# Antibody Fv replacements against a bacterial CSD domain-containing protein

The target is a bacterial CSD domain-containing protein: MKGKVKWFDSKKGYGFITGEDGNDVFVHFSAIQMDGYKKLEEDQDVEFEVVKGDKGPQASKVRPL

The starting Fv, numbered sequentially along each chain: VH: QVQLVQSGAEVKKPGASVKVSCKASGYTLTNYAIHWVRQAPGQGLEWMGYIFILYDATSYHQNFKDRVTMTRDTSISTAYMELSRLRSDDTAVYYCARTYIQGSSSFRMDIWGQGTTVTVSS VL: DIVMSQSPSSLSASVGDRVTITCKSSQSLYLKVANKNFLAWYQQKPGKSPKLLIYWADKLESGVPDRFSGSGSGTDFTLTISSLQPEDFATYYCQQSYKEPTFGQGTKLEIK

Modelled complex:
């Protein structure tokens, strides 16, 4: 699905993405598909998947658009 | 019945710290966020930050980032907000508020605690 | 921060009146990917905590009477009470949920 980064703390390595359904989804830096230092910018457009982890729903395969 | 019950009123001197508790009652949710919002006497609402309980993930408003710590103890369904280096303009009612979610948050605060009055005076 | 401006600051009305309160944001609250406006309305009575009325600009929260409605898009939003009841005298706040939450300064609704 498509979404927009609501916030991301590059020091802590996590944040939230608002998806097409209007809901926010937790994102950990390890889910980001990019070269180099993995981070996201506030308001960045992304494509991602929602997966069910041990702790609950989170973003996966996050790609900057 | 779902409720957030906060700790009692506090009187503090400038320079001290305060820690307010917020206990969830009537449910146990694995995936929700707790916001902290304050209201100075006769003033509006000011968002301080939130904690996403499941991941212990925090985001603080820039005005509080260096003085606030938000924590939780999932074993007793309780969230905490600690504000340090108190000043007289920190006198306010402090609310905790929940986002009812199933793995998402829209910053809509559907359940609020009763509020905790913190008075900072010399 | 996104600045939220409410109008009027206070309002006197009678039971049975139709009341409107407006809220203006310093930037658009419309998120195209979700096709939603990230704006909520709260009611606060003296000595009480706020109560959520409306989210996504026009979605009524469960358990809230249908005399409350929300409308608007982008930067301009309206809360409407179609027939004012005695229990509706309170202060009303808009809140943007697009980014880190910010609230309007409030609109105090008083009995005439």
């Amino acid at each position: 699905m498509k979404g927009k980064v609501k916030w991301f703390d590059s020091k802590k390595g996590y944040g939230f993405i608002t998806g097409e359904d209007g809901n926010d989804v937790f994102v950990h830096f390890s889910a980001i598909q990019m070269d180099g230092y993995k981070k996201l910018e506030e308001d960045q457009d992304v494509e991602f998947e929602v997966v069910k982890g041990d702790k609950g729903p989170q973003a996966s395969k996050v790609r900057p658009l | 019945q779902v409720q957030l019950v906060q700790s009692g009123a506090e009187v503090k001197k400038p320079g001290a710290s305060v820690k307010v508790s917020c206990k969830a009652s009537g449910y146990t949710l694995t995936n929700y966020a707790i916001h902290w919002v304050r209201q100075a006497p006769g003033q509006g609402l000011e968002w301080m930050g939130y904690i996403f309980i499941l991941y212990d993930a925090t985001s603080y408003h820039q005005n509080f980032k260096d003085r606030v710590t938000m924590t939780r103890d999932t074993s007793i369904s309780t969230a905490y907000m600690e504000l340090s280096r108190l000043r007289s303009d920190d006198t306010a009612v402090y609310y905790c508020a929940r986002t009812y979610i199933q793995g998402s948050s829209s910053f809509r605060m559907d359940i609020w605690g009763q509020g905790t009055t913190v008075t900072v005076s010399s | 921060d996104i600045v939220m401006s409410q109008s009027p600051s206070s309002l006197s009305a009678s039971v049975g009146d139709r009341v409107t309160i407006t809220c203006k944001s310093s930037q658009s609250l419309y998120l195209k990917v979700a096709n939603k406006n990230f704006l909520a309305w709260y009611q606060q009575k003296p000595g009480k905590s706020p109560k959520l009325l409306i989210y996504w600009a026009d979605k009524l929260e469960s358990g809230v009477p249908d005399r409350f409605s929300g409308s608007g898009s982008g930067t301009d939003f309206t809360l409407t009470i179609s027939s004012l009841q005695p229990e509706d005298f309170a202060t009303y706040y808009c809140q943007q949920s697009y980014k880190e939450p910010t609230f309007g300064q409030g609109t105090k609704l008083e009995i005439k």

Every structure and binding outcome here is computed, and none is measured.

## Heavy-chain A57H and S104T

In the heavy-chain A57H and S104T variant, the predicted interaction with the target weakens. In CDR-H2, A57 rests against target Y14. Histidine also reaches target W7, but heavy-chain Y50 and S59 lose their hold on that tryptophan, suggesting that the larger ring displaces useful neighbours. Position 104, in CDR-H3, only grazes the target with either side chain. The starting design remains the parent sequence.

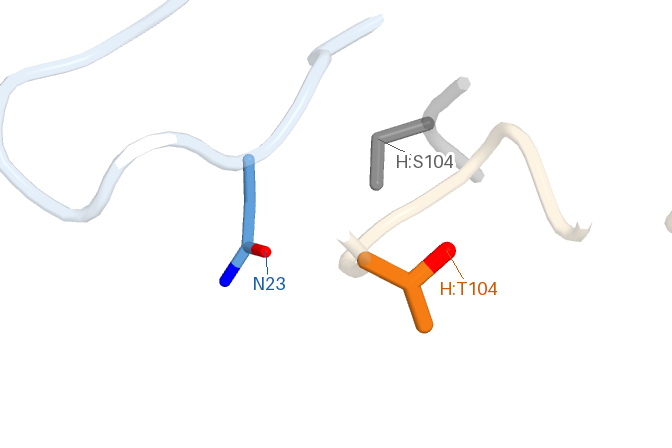
Heavy-chain S104T near target N23, with the old binder laid onto the new pose, the old side chain gray, the new one orange and the target blue. In every panel, a dashed line is a polar contact in that particular model; only those that persist from model to model count as bonds in the text.

## Heavy-chain T30D and F107Y

Predicted binding with heavy-chain T30D and F107Y holds. Position 30, in CDR-H1, makes no lasting contact either way. In CDR-H3, Y107 keeps the phenylalanine's contact with target K6 and adds a hydrogen bond to target W7, while light-chain V33 loses target E20. The extra bond brings no evident net gain, and neither replacement is kept.

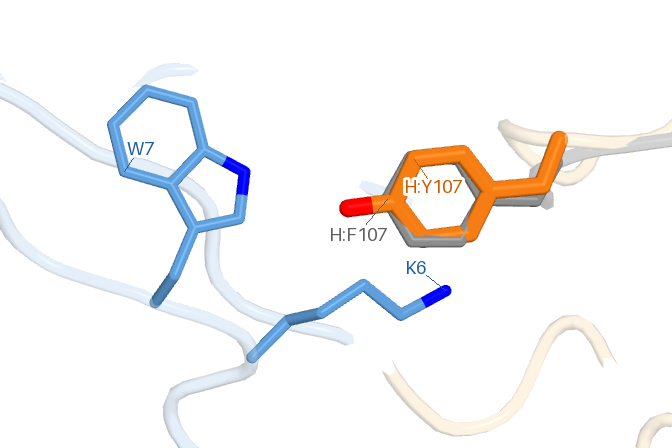
Heavy-chain F107Y with target K6 and W7.

## Heavy-chain N31F and Y50N

Under heavy-chain N31F and Y50N, the modelled interface becomes weaker. Y50, in CDR-H2, lies against target W7 and F16 and hydrogen-bonds to W7. The shorter asparagine engages neither, and heavy-chain S59 also loses W7, although heavy-chain Y55 picks up F16. Position 31 stays off the interface, so the missing tyrosine is the likelier cause.

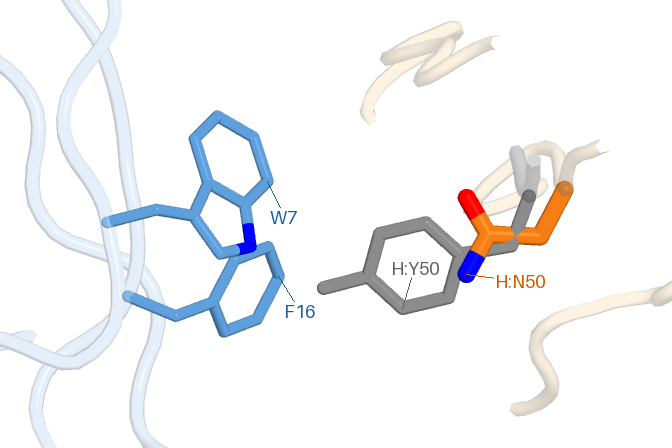
Heavy-chain Y50N with target W7 and F16.

## Light-chain F38N and W56Q

With light-chain F38N and W56Q, the Fv is predicted to bind less tightly. F38 in CDR-L1 covers target T18 and G22, and W56 in CDR-L2 meets the same glycine. Glycine leaves backbone exposed for a flat ring to lie on, and neither amide takes over that role. Light-chain A34 also loses target E20, and light-chain K99 its salt bridge to target D43. A new backbone hydrogen bond from heavy-chain G103 to target N23 apparently cannot compensate.

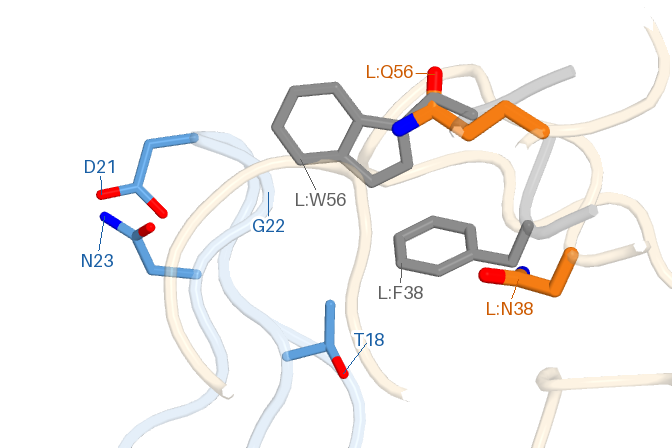
Light-chain F38N and W56Q with target T18, D21, G22 and N23.

## Heavy-chain A57F and F107W

Heavy-chain A57F with F107W is unfavorable for predicted binding. Both residues gain partners: F57 adds target W7 and K12 to Y14, while W107 keeps target K6, reaches F16 and hydrogen-bonds to D24. Yet heavy-chain Y50 and S59 no longer sit against target W7. This echoes A57H and suggests that bulk at 57 costs more than it supplies, though neither candidate isolates that position.

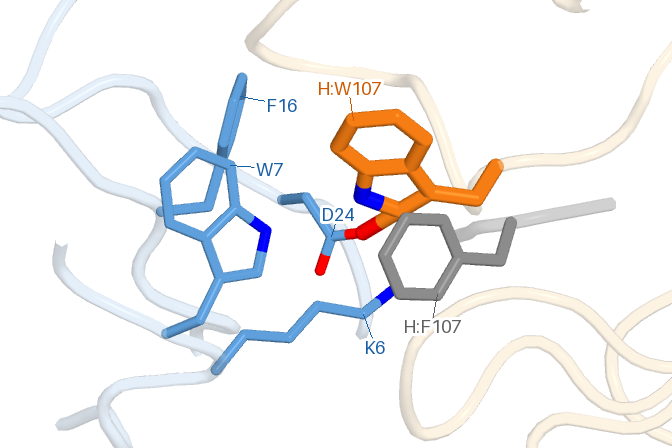
Heavy-chain F107W with target K6, W7, F16 and D24.

## Heavy-chain T58V and light-chain A34H

For heavy-chain T58V with light-chain A34H, predicted affinity falls far below that of the parent sequence. T58 hydrogen-bonds to target K12 and, through its backbone, to Y14, while A34 sits against target E20. This candidate cannot be placed reliably, so its contacts are unknown. Valine lacks the threonine hydroxyl and histidine may crowd the target's E20 loop, but both explanations are conjecture.

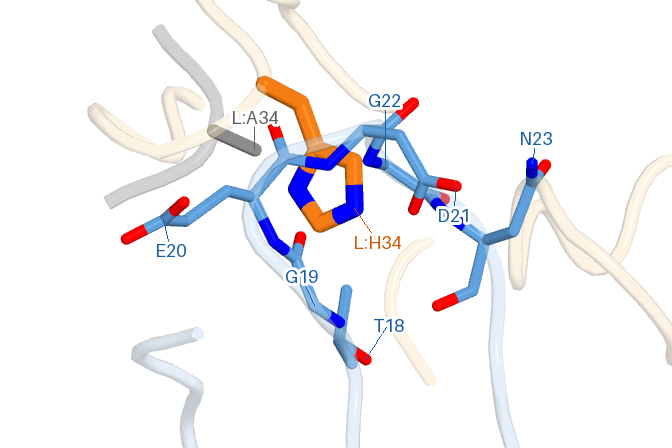
Light-chain A34H near target E20 and its neighbours, with the variant laid onto the earlier design's pose.

## Heavy-chain Y55T and G103A

In the heavy-chain Y55T and G103A variant, the computed interaction weakens. Y55, in CDR-H2, leans on target F26 and K55 and hydrogen-bonds to the backbone of target G56. Threonine keeps the first two contacts but loses the bond, presumably because its hydroxyl cannot reach as far. Position 103 has no persistent contact either way, though replacing glycine could restrict the shape of CDR-H3.

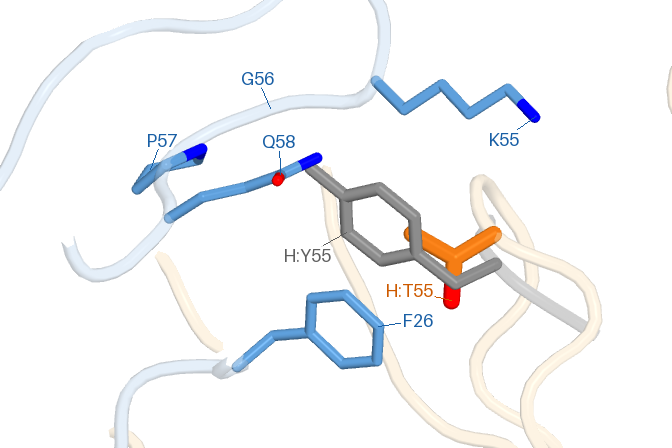
Heavy-chain Y55T with target F26, K55 and G56.

## Heavy-chain T58W and light-chain S97K

Predicted binding with heavy-chain T58W and light-chain S97K improves. W58 gives up threonine's side-chain hydrogen bond but lies against target K12, and its backbone bonds to both K12 and Y14. A broad indole suits the long aliphatic stem of lysine, which may explain the gain. In CDR-L3, position 97 keeps its backbone bond to target K6.

Elsewhere, the heavy-chain G103 backbone bonds to target N23, while heavy-chain F107 loses target K6 and light-chain V33 loses target E20. Both replacements enter the parent sequence.

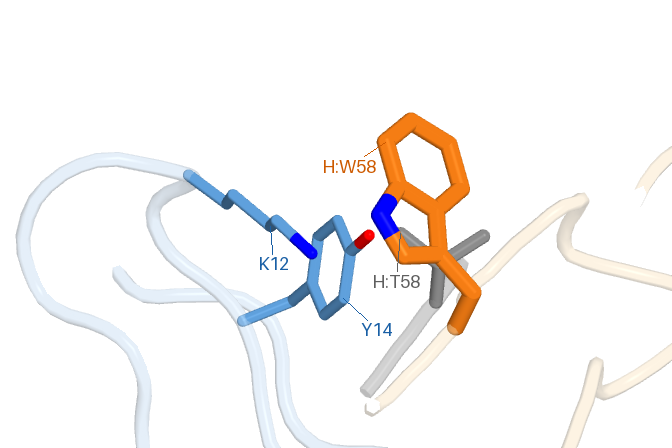
Heavy-chain T58W with target K12 and Y14.

## Heavy-chain S106H and light-chain F38W

Under heavy-chain S106H and light-chain F38W, the interface is expected to weaken. S106 only brushes target N23, whereas histidine settles against target D24, and light-chain V33 regains target E20. However, W38 keeps target T18 without G22, and light-chain K36 loses that glycine too. The larger ring may fit this patch less well than phenylalanine.

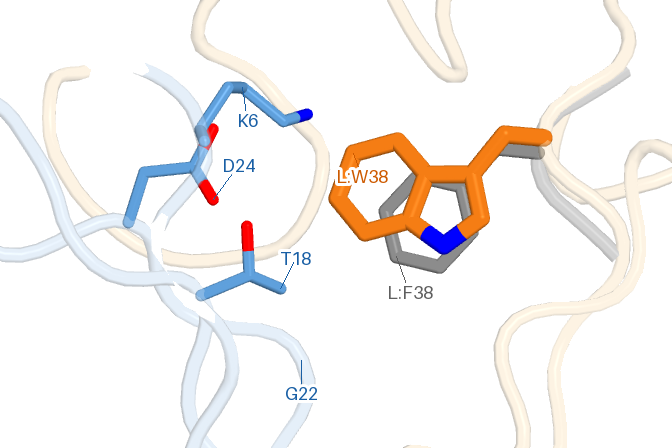
Light-chain F38W with target K6, T18, G22 and D24.

## Heavy-chain W58A and S104Y

With heavy-chain W58A and S104Y, the Fv is predicted to bind much less tightly. Alanine keeps only glancing contact with target K12 and Y14, without the backbone hydrogen bonds, and heavy-chain Y55 loses its bond to target G56. Position 104 still just skims target N23. The tryptophan side chain plausibly helps seat the whole of CDR-H2.

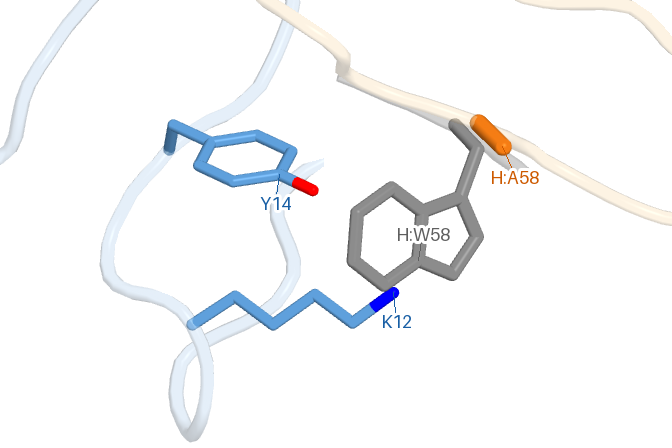
Heavy-chain W58A with target K12 and Y14.

## Light-chain K36T and K99Y

Light-chain K36T with K99Y is strongly unfavorable for predicted binding. In the parent sequence, K36 touches target G22, and K99 in CDR-L3 forms salt bridges with target E42 and D43. No trustworthy arrangement emerges for this candidate. Removing the positive charge opposite that acidic pair is a reasonable suspect, but its effect cannot be separated from K36T.

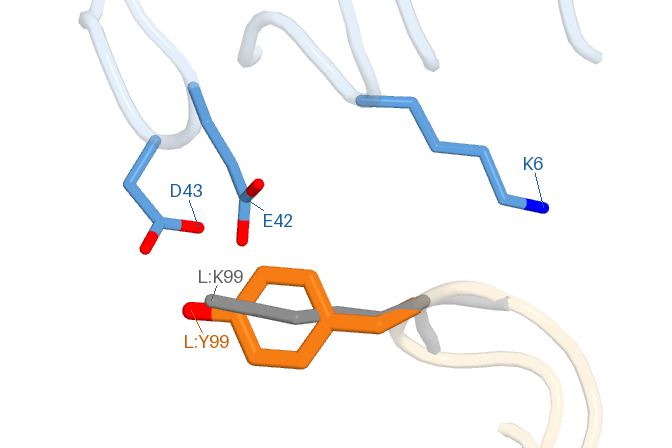
Light-chain K99Y near target K6, E42 and D43, with the variant laid onto the earlier design's pose.

## Heavy-chain Y50H and S106N

For the heavy-chain Y50H and S106N variant, computed affinity falls relative to the parent sequence. N106 turns a marginal contact into close ones with target N23 and D24, bonding to the D24 backbone, and light-chain K97 gains a salt bridge to that aspartate. But H50 scarcely reaches target W7 and loses the hydrogen bond, as does heavy-chain Y55 with target G56. The CDR-H2 losses seem to outweigh the polar gains.

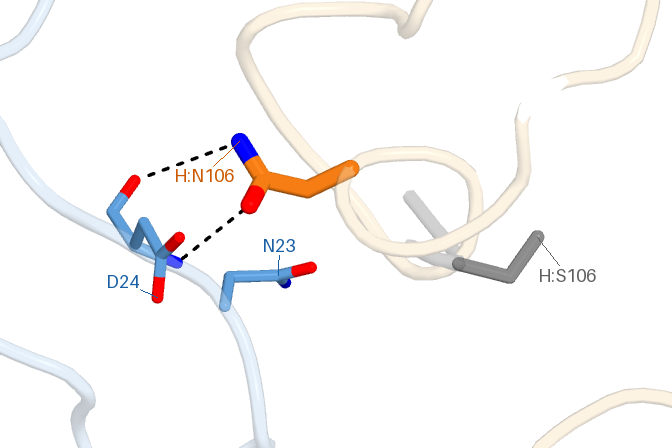
Heavy-chain S106N near target N23 and D24, with the old binder laid onto the new pose.

## Heavy-chain W58E and light-chain F38Y

In the variant with heavy-chain W58E and light-chain F38Y, the predicted interaction weakens greatly. Glutamate forms a salt bridge with target K12 but gives up the tryptophan's packing and backbone bonds, so charge pairing looks a poor substitute here. Y38 trades ring contact with target T18 and G22 for a hydrogen bond to the G22 backbone. Light-chain K36 also loses G22, and heavy-chain Y55 its bond to target G56, so both replacements may contribute.

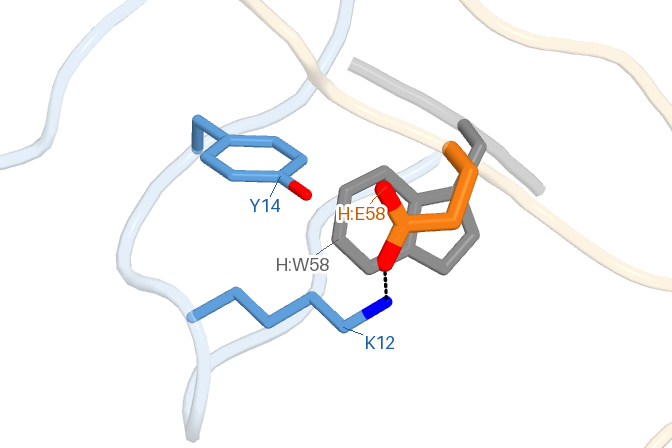
Heavy-chain W58E with target K12 and Y14.

## Heavy-chain F52Y and light-chain Y98L

Modelled binding with heavy-chain F52Y and light-chain Y98L improves. In the parent sequence, F52 in CDR-H2 contacts target F16; tyrosine spans both F16 and F26, keeping a ring against this aromatic surface. Y98 in CDR-L3 grazes target K4, K6 and D43, and leucine grazes only K6. These modest changes do not establish which replacement helps. Both join the parent sequence.

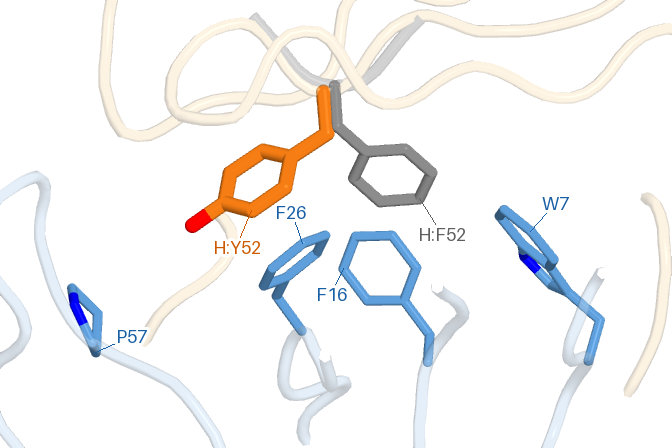
Heavy-chain F52Y with target W7, F16, F26 and P57.

## Heavy-chain Y50P and light-chain F38V

Under heavy-chain Y50P and light-chain F38V, the predicted interface becomes much weaker. P50 loses target W7 and F16, and V38 loses target T18 and G22, so each chain gives up an aromatic contact. Proline may also distort the backbone. Heavy-chain neighbours shift: Y52 trades target F26 for W7, Y55 trades target K55 for F16, L54 leaves target G56, and F107 meets target T18.

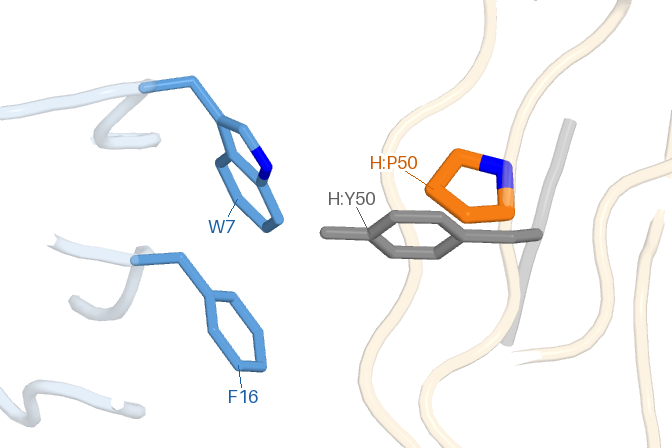
Heavy-chain Y50P with target W7 and F16.

## Heavy-chain F107Q and light-chain K97S

With heavy-chain F107Q and light-chain K97S, the Fv is predicted to bind more tightly. F107 has no stable partner in the parent sequence, whereas glutamine hydrogen-bonds to target D24 and the G22 backbone. An amide suits this polar patch and is the likelier source of the gain. Light-chain W56 also regains target G22. Restoring serine at 97 preserves the backbone bond to target K6, suggesting that the lysine is dispensable. Both replacements are carried forward.

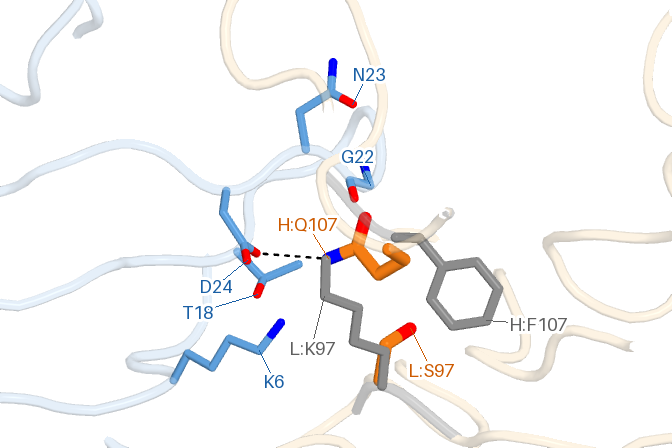
Heavy-chain F107Q and light-chain K97S with target K6, G22 and D24.

## Heavy-chain Y52F and W58T

The double reversion, heavy-chain Y52F and W58T, is unfavorable for predicted binding. T58 recovers its side-chain hydrogen bond to target K12 but loses the packing and backbone bond there. F52 touches target F16 and F26, while Y52 in the current parent sequence touches only F16, so F26 contact does not track the outcome. Losing tryptophan is the more consistent explanation, and the parent sequence stands.

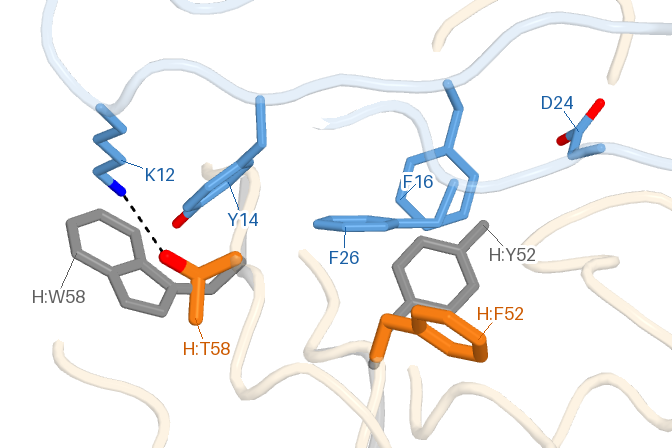
Heavy-chain W58T and Y52F with target K12, Y14, F16 and F26.

## Heavy-chain Y55N and light-chain A34K

For heavy-chain Y55N with light-chain A34K, predicted affinity falls steeply. In the parent sequence, Y55 lies against target F26, K55 and G56 and bonds to the G56 backbone, while A34 meets target E20. Lysine could in principle pair with that glutamate, but the candidate's placement is too uncertain to read contacts. Losing the ring, crowding position 34, or both could be responsible.

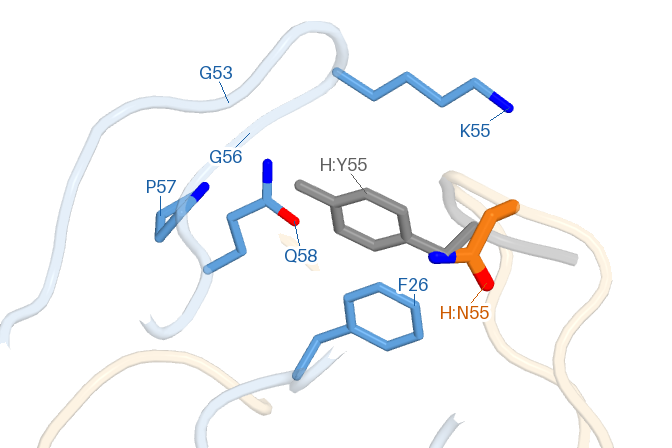
Heavy-chain Y55N near target F26, K55 and G56, with the variant laid onto the earlier design's pose.

## Heavy-chain F52Y, T58W and F107Q with light-chain Y98L

The best design carries these four replacements and is predicted to bind far better than the starting Fv, with a confidently modelled interface.

Its sequence is: VH: QVQLVQSGAEVKKPGASVKVSCKASGYTLTNYAIHWVRQAPGQGLEWMGYIYILYDAWSYHQNFKDRVTMTRDTSISTAYMELSRLRSDDTAVYYCARTYIQGSSSQRMDIWGQGTTVTVSS VL: DIVMSQSPSSLSASVGDRVTITCKSSQSLYLKVANKNFLAWYQQKPGKSPKLLIYWADKLESGVPDRFSGSGSGTDFTLTISSLQPEDFATYYCQQSLKEPTFGQGTKLEIK

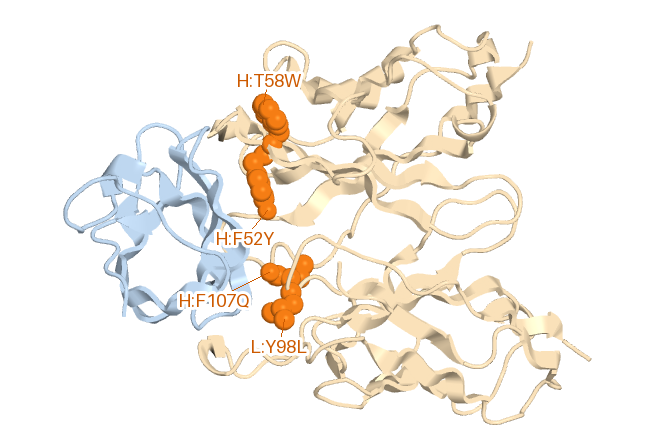
The whole final complex, with the target pale blue, the binder pale orange and side chains that differ from the start as orange spheres.

Because replacements come in pairs, preferences at single positions are inferences. On the heavy chain, the predictions favor an aromatic CDR-H2: tyrosine at 50 against target W7, a ring at 52 against target F16, tyrosine at 55 reaching the target G56 backbone, and tryptophan at 58 along target K12. Position 57 seems best kept small, and glutamine at 107 suits target G22 and D24.

On the light chain, they favor phenylalanine at 38 and tryptophan at 56 over the target's T18 and G22 patch. Less certainly, they favor alanine at 34 and lysine at 99, the latter facing target E42 and D43. Position 97 binds through its backbone, so serine suffices.

The predictions argue against shortening heavy-chain Y50, Y55 or W58, enlarging heavy-chain A57, or exchanging light-chain F38 even for another ring. Candidates that gain a hydrogen bond or salt bridge while giving up the packing of heavy-chain Y50 or W58, or light-chain F38, consistently fare worse.